Biochemist: The target is a HutD/Ves family protein from Burkholderia contaminans. The site is mostly strands and a short loop, and we start with a 92-residue minibinder.

Target sequence: MSPTLIRSTTLVASPWKNGGGITREVASRENAWRVSIADIDRDGPFSRFDGIDRLLMVFDGTGMTLGDAGVLGKFDVARFPGEAPVTAHLADGPVRVFNLMTYRGAARASVDIVRAPGCWAVAADTALLLCAQGSVKVQAGPTFIALTPLDTLRIDKANPVEIAIEGDGVLVCTSLDTEADS

Starting binder: MEELERYIRERVERMLERAGLPPEEVEVTLKEGKNSRGEPTYKVKVILQGQVYLVLYYPPEEVRELLEVAFRLFERVVEGLRREEEERRRRQ

The two are predicted to dock like this:
């Protein structure tokens, strides 16, 4: 396995055209998947993405409603096709969200929330451990890495990996795989 | 499946008891499924007082062997929880 530390300070902020938020891409794989963090400070529609499935999780703020999905509080998840006309309505003030996009048929993903102290074990082409809250120390084999909010540890070729998580934070743990051609 | 889930719960409960922590609110879930590579897995979750502490994806044929490694990792989780409880009592 090959761990890569992605510090929050290296993430490039991309303001939305409508001024309602900022997106920071964490990691991606061309034609397969993209993981990003968005800060949303205004009600409004989400962009549409043909051929994309989305998973969206609020991890900071009071929450929001997302079309017919009901109210999403902290760590609640919504899944919807990228073609869907979805409008966000903030419950009270800005929210910060985790956004996972997969090209339909090209990638599969799973997302788990693990509180420190804890453990996560997975086999995947790519594992991403995003620190959503607090601070953690992560041990993956011989590697020890400290994470604070919006830092991400990326592990490629997790065959498998078992991750020990220490501290008092919360991780959003994502496994990502491309579909094999047969 | 009920046997394996009970085995995991009993092991976790014993580790909590040895550390002087209450075992009564342990929830263990064990579900069959597939991982993100499409391979058959057992997904094991251990939840204490509404918080998820372990999420493990193991192949069904190896799950019992691999759980022993996971229990050694869980001992570190239990020690962390014991330290938090000890600190909380000192602040009172």
């Amino acid at each position: 396995m090959s761990p890569t530390l992605i510090r929050s300070t290296t993430l490039v902020a991309s303001p939305w055209k409508n001024g309602g938020g900022i997106t920071r891409e964490v990691a991606s794989r061309e034609n397969a998947w993209r993981v990003s963090i968005a800060d949303i400070d205004r009600d409004g529609p989400f962009s549409r993405f043909d051929g994309i499935d989305r998973l969206l999780m609020v991890f900071d703020g009071t929450g929001m409603t997302l079309g017919d999905a009901g109210v999403l509080g902290k760590f609640d998840v919504a899944r919807f096709p990228g073609e869907a006309p979805v409008t966000a309505h903030l419950a009270d003030g800005p929210v910060r969200v985790f956004n996972l996009m997969t090209y339909r048929g090209a990638a599969r993903a799973s997302v788990d929330i693990v509180r420190a102290p804890g453990c996560w074990a997975v086999a995947a082409d790519t594992a991403l451990l995003l620190c959503a809250q607090g601070s953690v120390k992560v041990q993956a084999g011989p590697t020890f890495i400290a994470l604070t909010p919006l830092d991400t540890l990326r592990i490629d070729k997790a065959n498998p990996v078992e991750i020990a998580i220490e501290g008092d934070g919360v991780l959003v743990c994502t496994s990502l795989d491309t579909e094999a051609d047969s | 499946m009920e046997e394996l889930e009970r085995y995991i719960r009993e092991r976790v409960e014993r580790m909590l008891e040895r550390a002087g922590l209450p075992p009564e609110e342990v929830e263990v879930t064990l579900k069959e499924g597939k991982n993100s590579r499409g391979e058959p897995t057992y997904k094991v979750k251990v939840i204490l007082q509404g918080q998820v502490y372990l999420v493990l994806y193991y192949p069904p044929e190896e799950v019992r062997e691999l759980l022993e490694v996971a229990f050694r990792l869980f001992e570190r989780v239990v020690e962390g929880l014991r330290r938090e409880e000890e600190e909380r009592r000192r602040r009172q």

Structural biologist: None of these binders has been made or tested; all structures and binding effects are predictions. The binder's third strand pairs with the target's backbone at Arg115, Cys119 and Ala121, with its second helix alongside.

Biochemist: What does swapping binder Tyr58→Ala do?

Structural biologist: Tyr58 rests on target Ala121 and hydrogen-bonds to Glu162. The design comes out far behind in the prediction, with no reliable placement on the target. Alanine probably leaves too little side chain for packing.

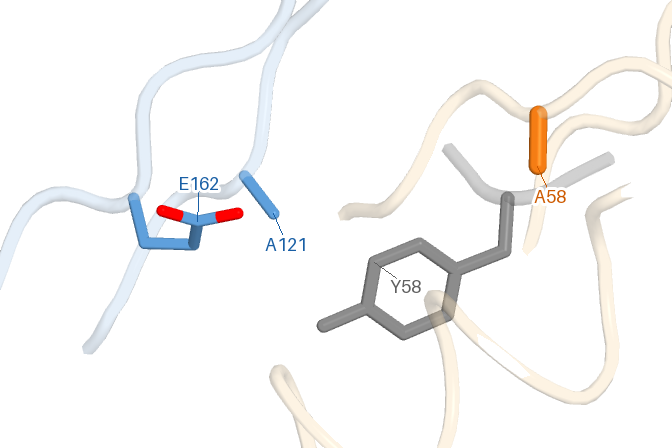
Tyr58→Ala near target Ala121 and Glu162, with the old side chain gray, the new one orange and target residues blue. Throughout, dashed lines are the polar contacts of just the one model drawn; a bond that most other predictions lack is treated as absent in the text.

Biochemist: And Tyr53→Leu?

Structural biologist: Tyr53 lies against target Arg115 and Pro117, its backbone paired with Cys119. Leucine falls far behind, and the docking becomes uncertain. A shorter, wholly nonpolar side chain may suit this loop poorly.

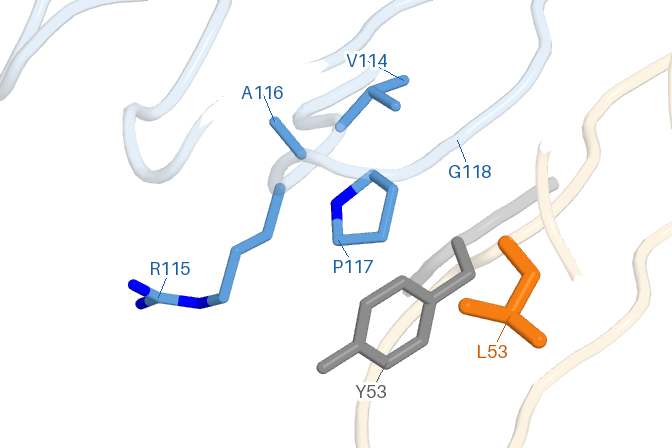
Tyr53→Leu beside target Arg115 and Pro117.

Biochemist: What about Asn35→Leu, Lys43→Glu and Tyr53→Trp together?

Structural biologist: Besides Tyr53's loop contacts, Asn35 grazes target Ala123 and Lys43 forms a salt bridge with Asp112. The prediction puts this design far behind, without a dependable pose. Glutamate could repel Asp112, but no single swap can be blamed.

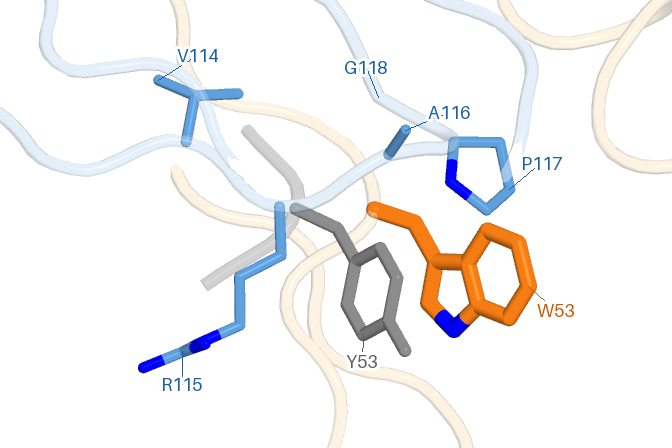
Tyr53→Trp beside target Arg115 and Pro117.

Biochemist: How does Val77→Gln fare?

Structural biologist: Val77, on the second helix, sits against target Pro117 and Gly118. Glutamine lands far behind and leaves the binding mode unresolved. This spot probably prefers a compact, nonpolar group.

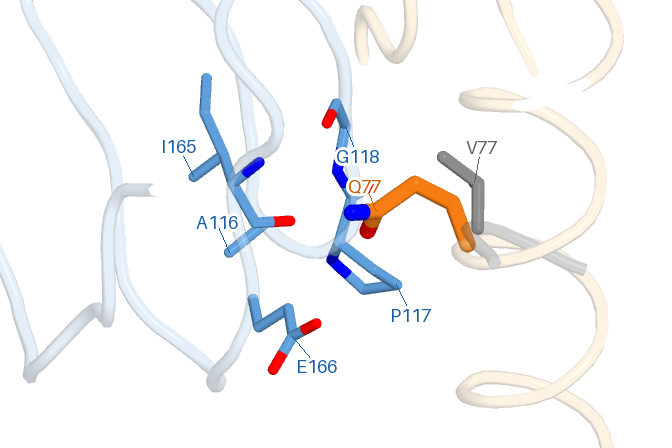
Val77→Gln overlaid on the earlier pose, near target Pro117 and Gly118.

Biochemist: Leu54→Trp?

Structural biologist: Leu54, in the pairing strand, touches target Cys119. This design also trails by a wide margin. No convincing complex emerges, perhaps because the large ring crowds the paired strands.

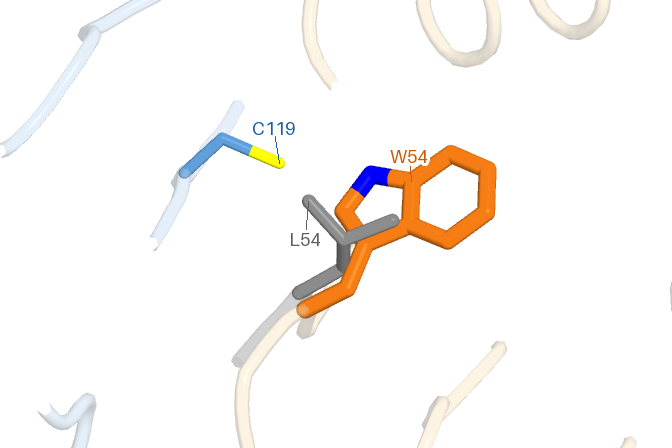
Leu54→Trp beside target Cys119.

Biochemist: What happens with Lys43→Arg?

Structural biologist: Lys43 supplies that salt bridge to target Asp112. Arginine comes out plainly behind in the prediction, its pose uncertain. The charge is preserved, so shape may matter, though the contacts don't settle it.

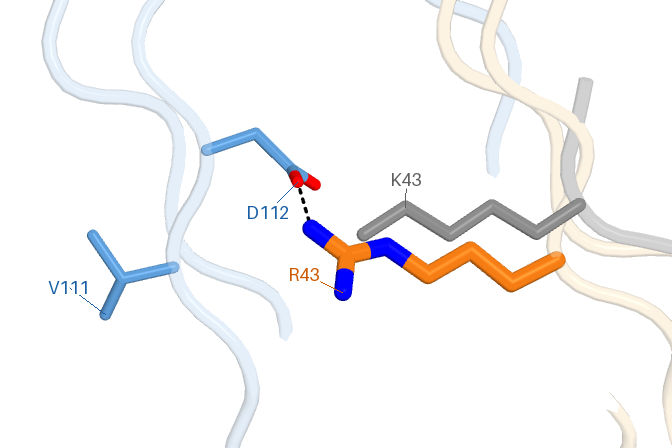
Lys43→Arg near target Val111 and Asp112.

Biochemist: And Val52→Ser?

Structural biologist: Val52 pairs with target Arg115 through the backbone. Serine comes out far ahead in the prediction, making this the best design so far. The pairing persists, while binder Leu56 gains contact with target Cys119 and Leu73 with Ala164. Binder Tyr58 and Arg76 lose their side-chain hydrogen bonds, so those appear dispensable. A small polar residue may let the binder settle differently, but its own contacts don't explain the gain.

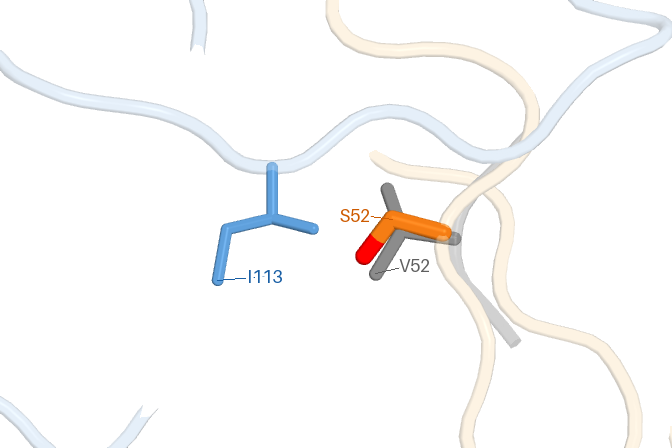
Val52→Ser near target Ile113.

Biochemist: Keeping Ser52, what does Tyr57→Gln do?

Structural biologist: Tyr57 hydrogen-bonds to target Asp112, leans on it and Val122, and pairs with Ala121's backbone. The design drops far behind, with no trustworthy pose. In this setting, nothing seems to make up for the lost tyrosine contacts.

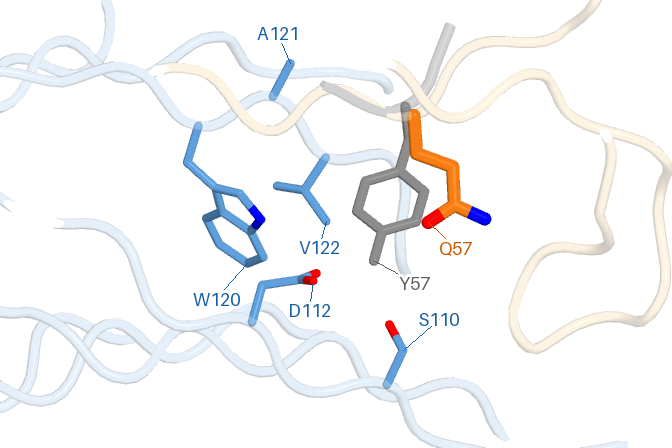
Tyr57→Gln near target Asp112, Ala121 and Val122.

Biochemist: How about Tyr53→Arg?

Structural biologist: Tyr53 currently rests on target Arg115 and pairs with Cys119. Arginine moves far ahead and joins Ser52 in the best design so far. Despite the like charge nearby, it lies along target Arg115 and Pro117 and hydrogen-bonds to the backbone of Ala116 and Pro117. A long side chain with a hydrogen-donating tip probably suits the loop's carbonyls, which leucine's cannot bond to. Binder Arg72 also gains a salt bridge to target Glu162, and Ser52 a hydrogen bond to Ile113's backbone, although Val55 and Leu56 lose some packing.

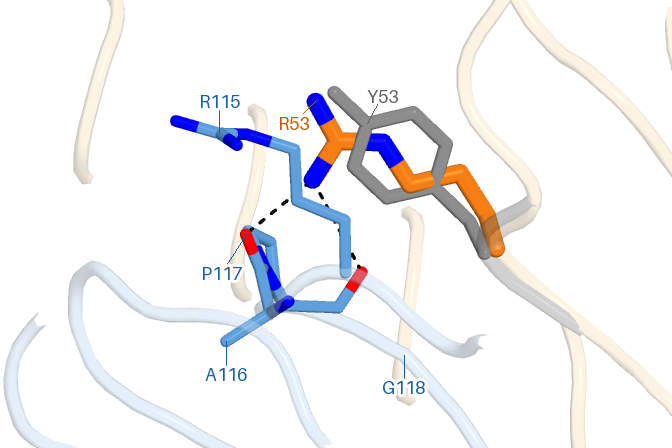
Tyr53→Arg beside target Arg115, Ala116 and Pro117.

Biochemist: From there, Arg76→Thr?

Structural biologist: Arg76 now touches target Cys119 and hydrogen-bonds to Gln139. Threonine finishes plainly behind. It makes no lasting contact, and binder Arg72 loses its salt bridge. The strand regains some packing, but threonine is probably too short to keep the helix engaged.

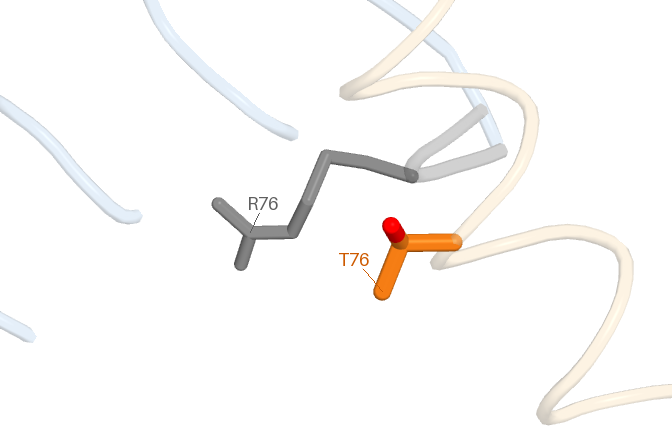
Arg76→Thr, with the old binder overlaid on the new pose and no target residue close enough to draw.

Biochemist: What about Ser36→Glu, Gly80→Tyr and Leu81→Trp?

Structural biologist: Ser36 touches target Asp177, Gly80 brushes Pro117, and Leu81 rests on that proline. Together the swaps come out far behind in the prediction, with no settled placement. Repulsion from Asp177 or crowding at Pro117 could contribute; this design cannot separate them.

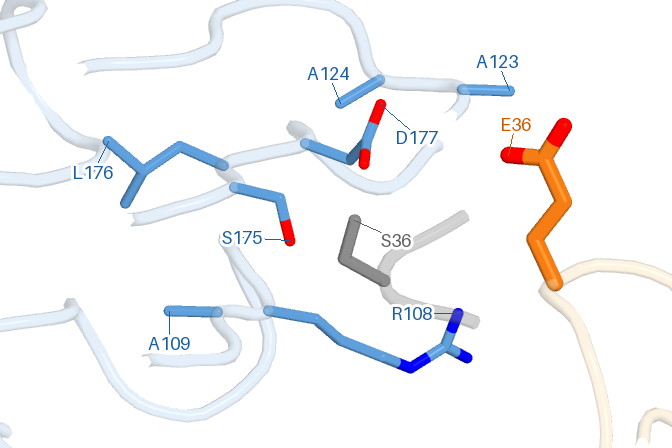
Ser36→Glu overlaid on the earlier pose, near target Arg108 and Asp177.

Biochemist: Gly38→Asp?

Structural biologist: Gly38 has no persistent contact with the target. The prediction is about level, so the swap is not kept. Aspartate makes no lasting contact either, which likely explains the indifference.

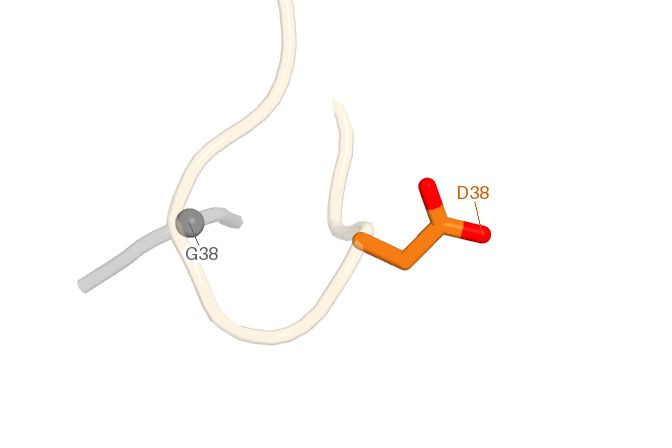
Gly38→Asp, with the old binder overlaid on the new pose and no target residue close enough to draw.

Biochemist: And Arg11→Lys, Ser52→Thr and Tyr57→Gln combined?

Structural biologist: Arg11 makes no regular target contact. Ser52 bonds to the backbone of target Ile113 and Arg115, and Tyr57 still engages Asp112, Ala121 and Val122. This design comes out plainly ahead, and all three swaps carry into the best design so far.

Lys11 stays off the interface, while Thr52 trades the Ile113 bond for packing on Val114. Gln57 keeps Val122 and extends the backbone pairing to Ala123. It lets go of Asp112, which binder Lys45 now takes up in a salt bridge, and binder Tyr58 meets target Pro160. That compensation may be why glutamine is accommodated here, unlike earlier, but no swap can take individual credit.

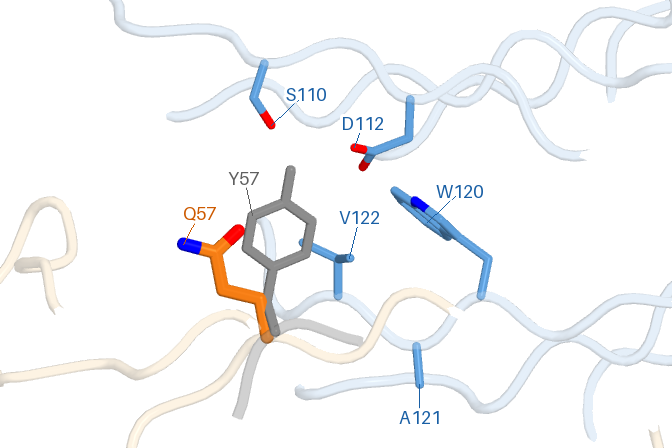
Tyr57→Gln near target Asp112, Ala121 and Val122.

Biochemist: What do Lys34→Glu, Ser36→Ala and Leu81→Tyr do?

Structural biologist: Lys34's backbone hydrogen-bonds to target Arg108, Ser36 only skims the surface around Asp177, and Leu81 sits on Pro117. The prediction places the design far behind. Glu34 keeps the backbone bond, Ala36 touches Asp177 and Tyr81 stays on Pro117. Binder Thr52 loses target Val114, but such modest changes hardly explain so large a drop.

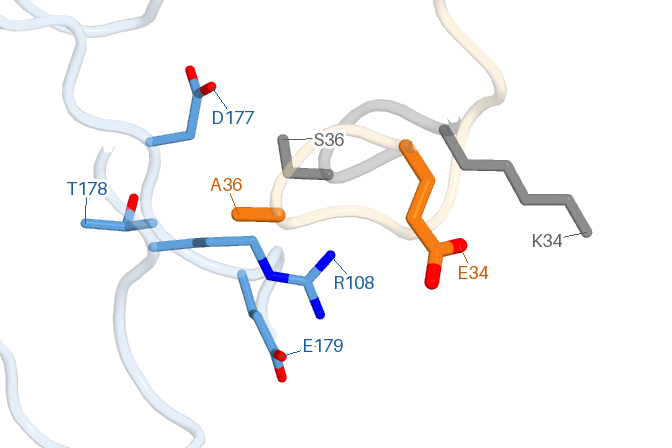
Ser36→Ala and Lys34→Glu near target Arg108 and Asp177.

Biochemist: And Gly80→Lys?

Structural biologist: Gly80 only just reaches target Pro117. Lysine comes out plainly behind in the prediction. It contacts Pro117 and forms a salt bridge with Glu166, but binder Gln57 loses its backbone bond to Ala123. The added bulk may shift the binder at the expense of strand pairing.

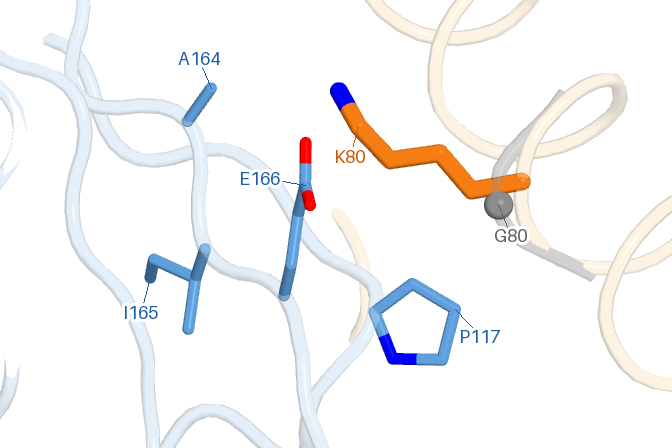
Gly80→Lys near target Pro117 and Glu166.

Biochemist: Which design is best overall?

Structural biologist: The one carrying Arg11→Lys, Val52→Thr, Tyr53→Arg and Tyr57→Gln. It comes out far ahead of the start in the prediction, with a confidently modelled interface.

Final binder: MEELERYIREKVERMLERAGLPPEEVEVTLKEGKNSRGEPTYKVKVILQGQTRLVLQYPPEEVRELLEVAFRLFERVVEGLRREEEERRRRQ

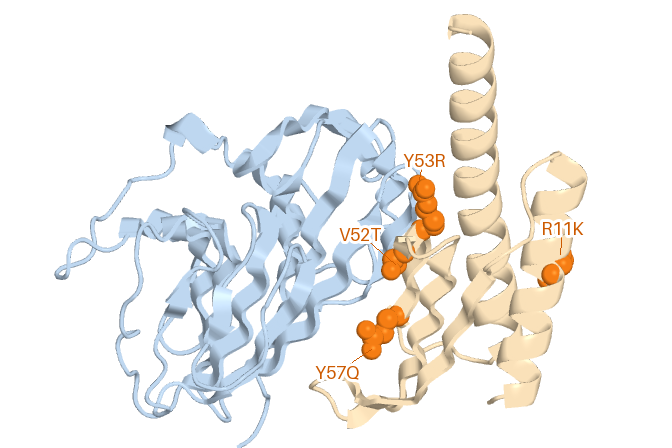
The whole final complex, with the target pale blue, the binder pale orange and side chains that differ from the start as orange spheres.

Biochemist: So what does this target want from a binder?

Structural biologist: The predictions favor a strand at binder positions 52 to 57, paired with the backbone of target Arg115, Cys119, Ala121 and Ala123. They favor a small hydroxyl-bearing residue at 52, arginine at 53 to reach the loop's backbone, leucine at 54 and tyrosine at 58. Target Asp112 is met by binder Lys43 and Lys45, and glutamine at 57 fares well only in the design where Lys45 joins in. On the helix, Arg72 faces target Glu162, long Arg76 reaches Gln139, and nonpolar Leu73, Val77 and Leu81 cover the stretch from Pro117 to Cys119.

They argue against shortening 58 or 76, enlarging 54 or 80, and placing arginine at 43, leucine at 53 or glutamine at 77. They also caution against adding a salt bridge at the cost of backbone pairing.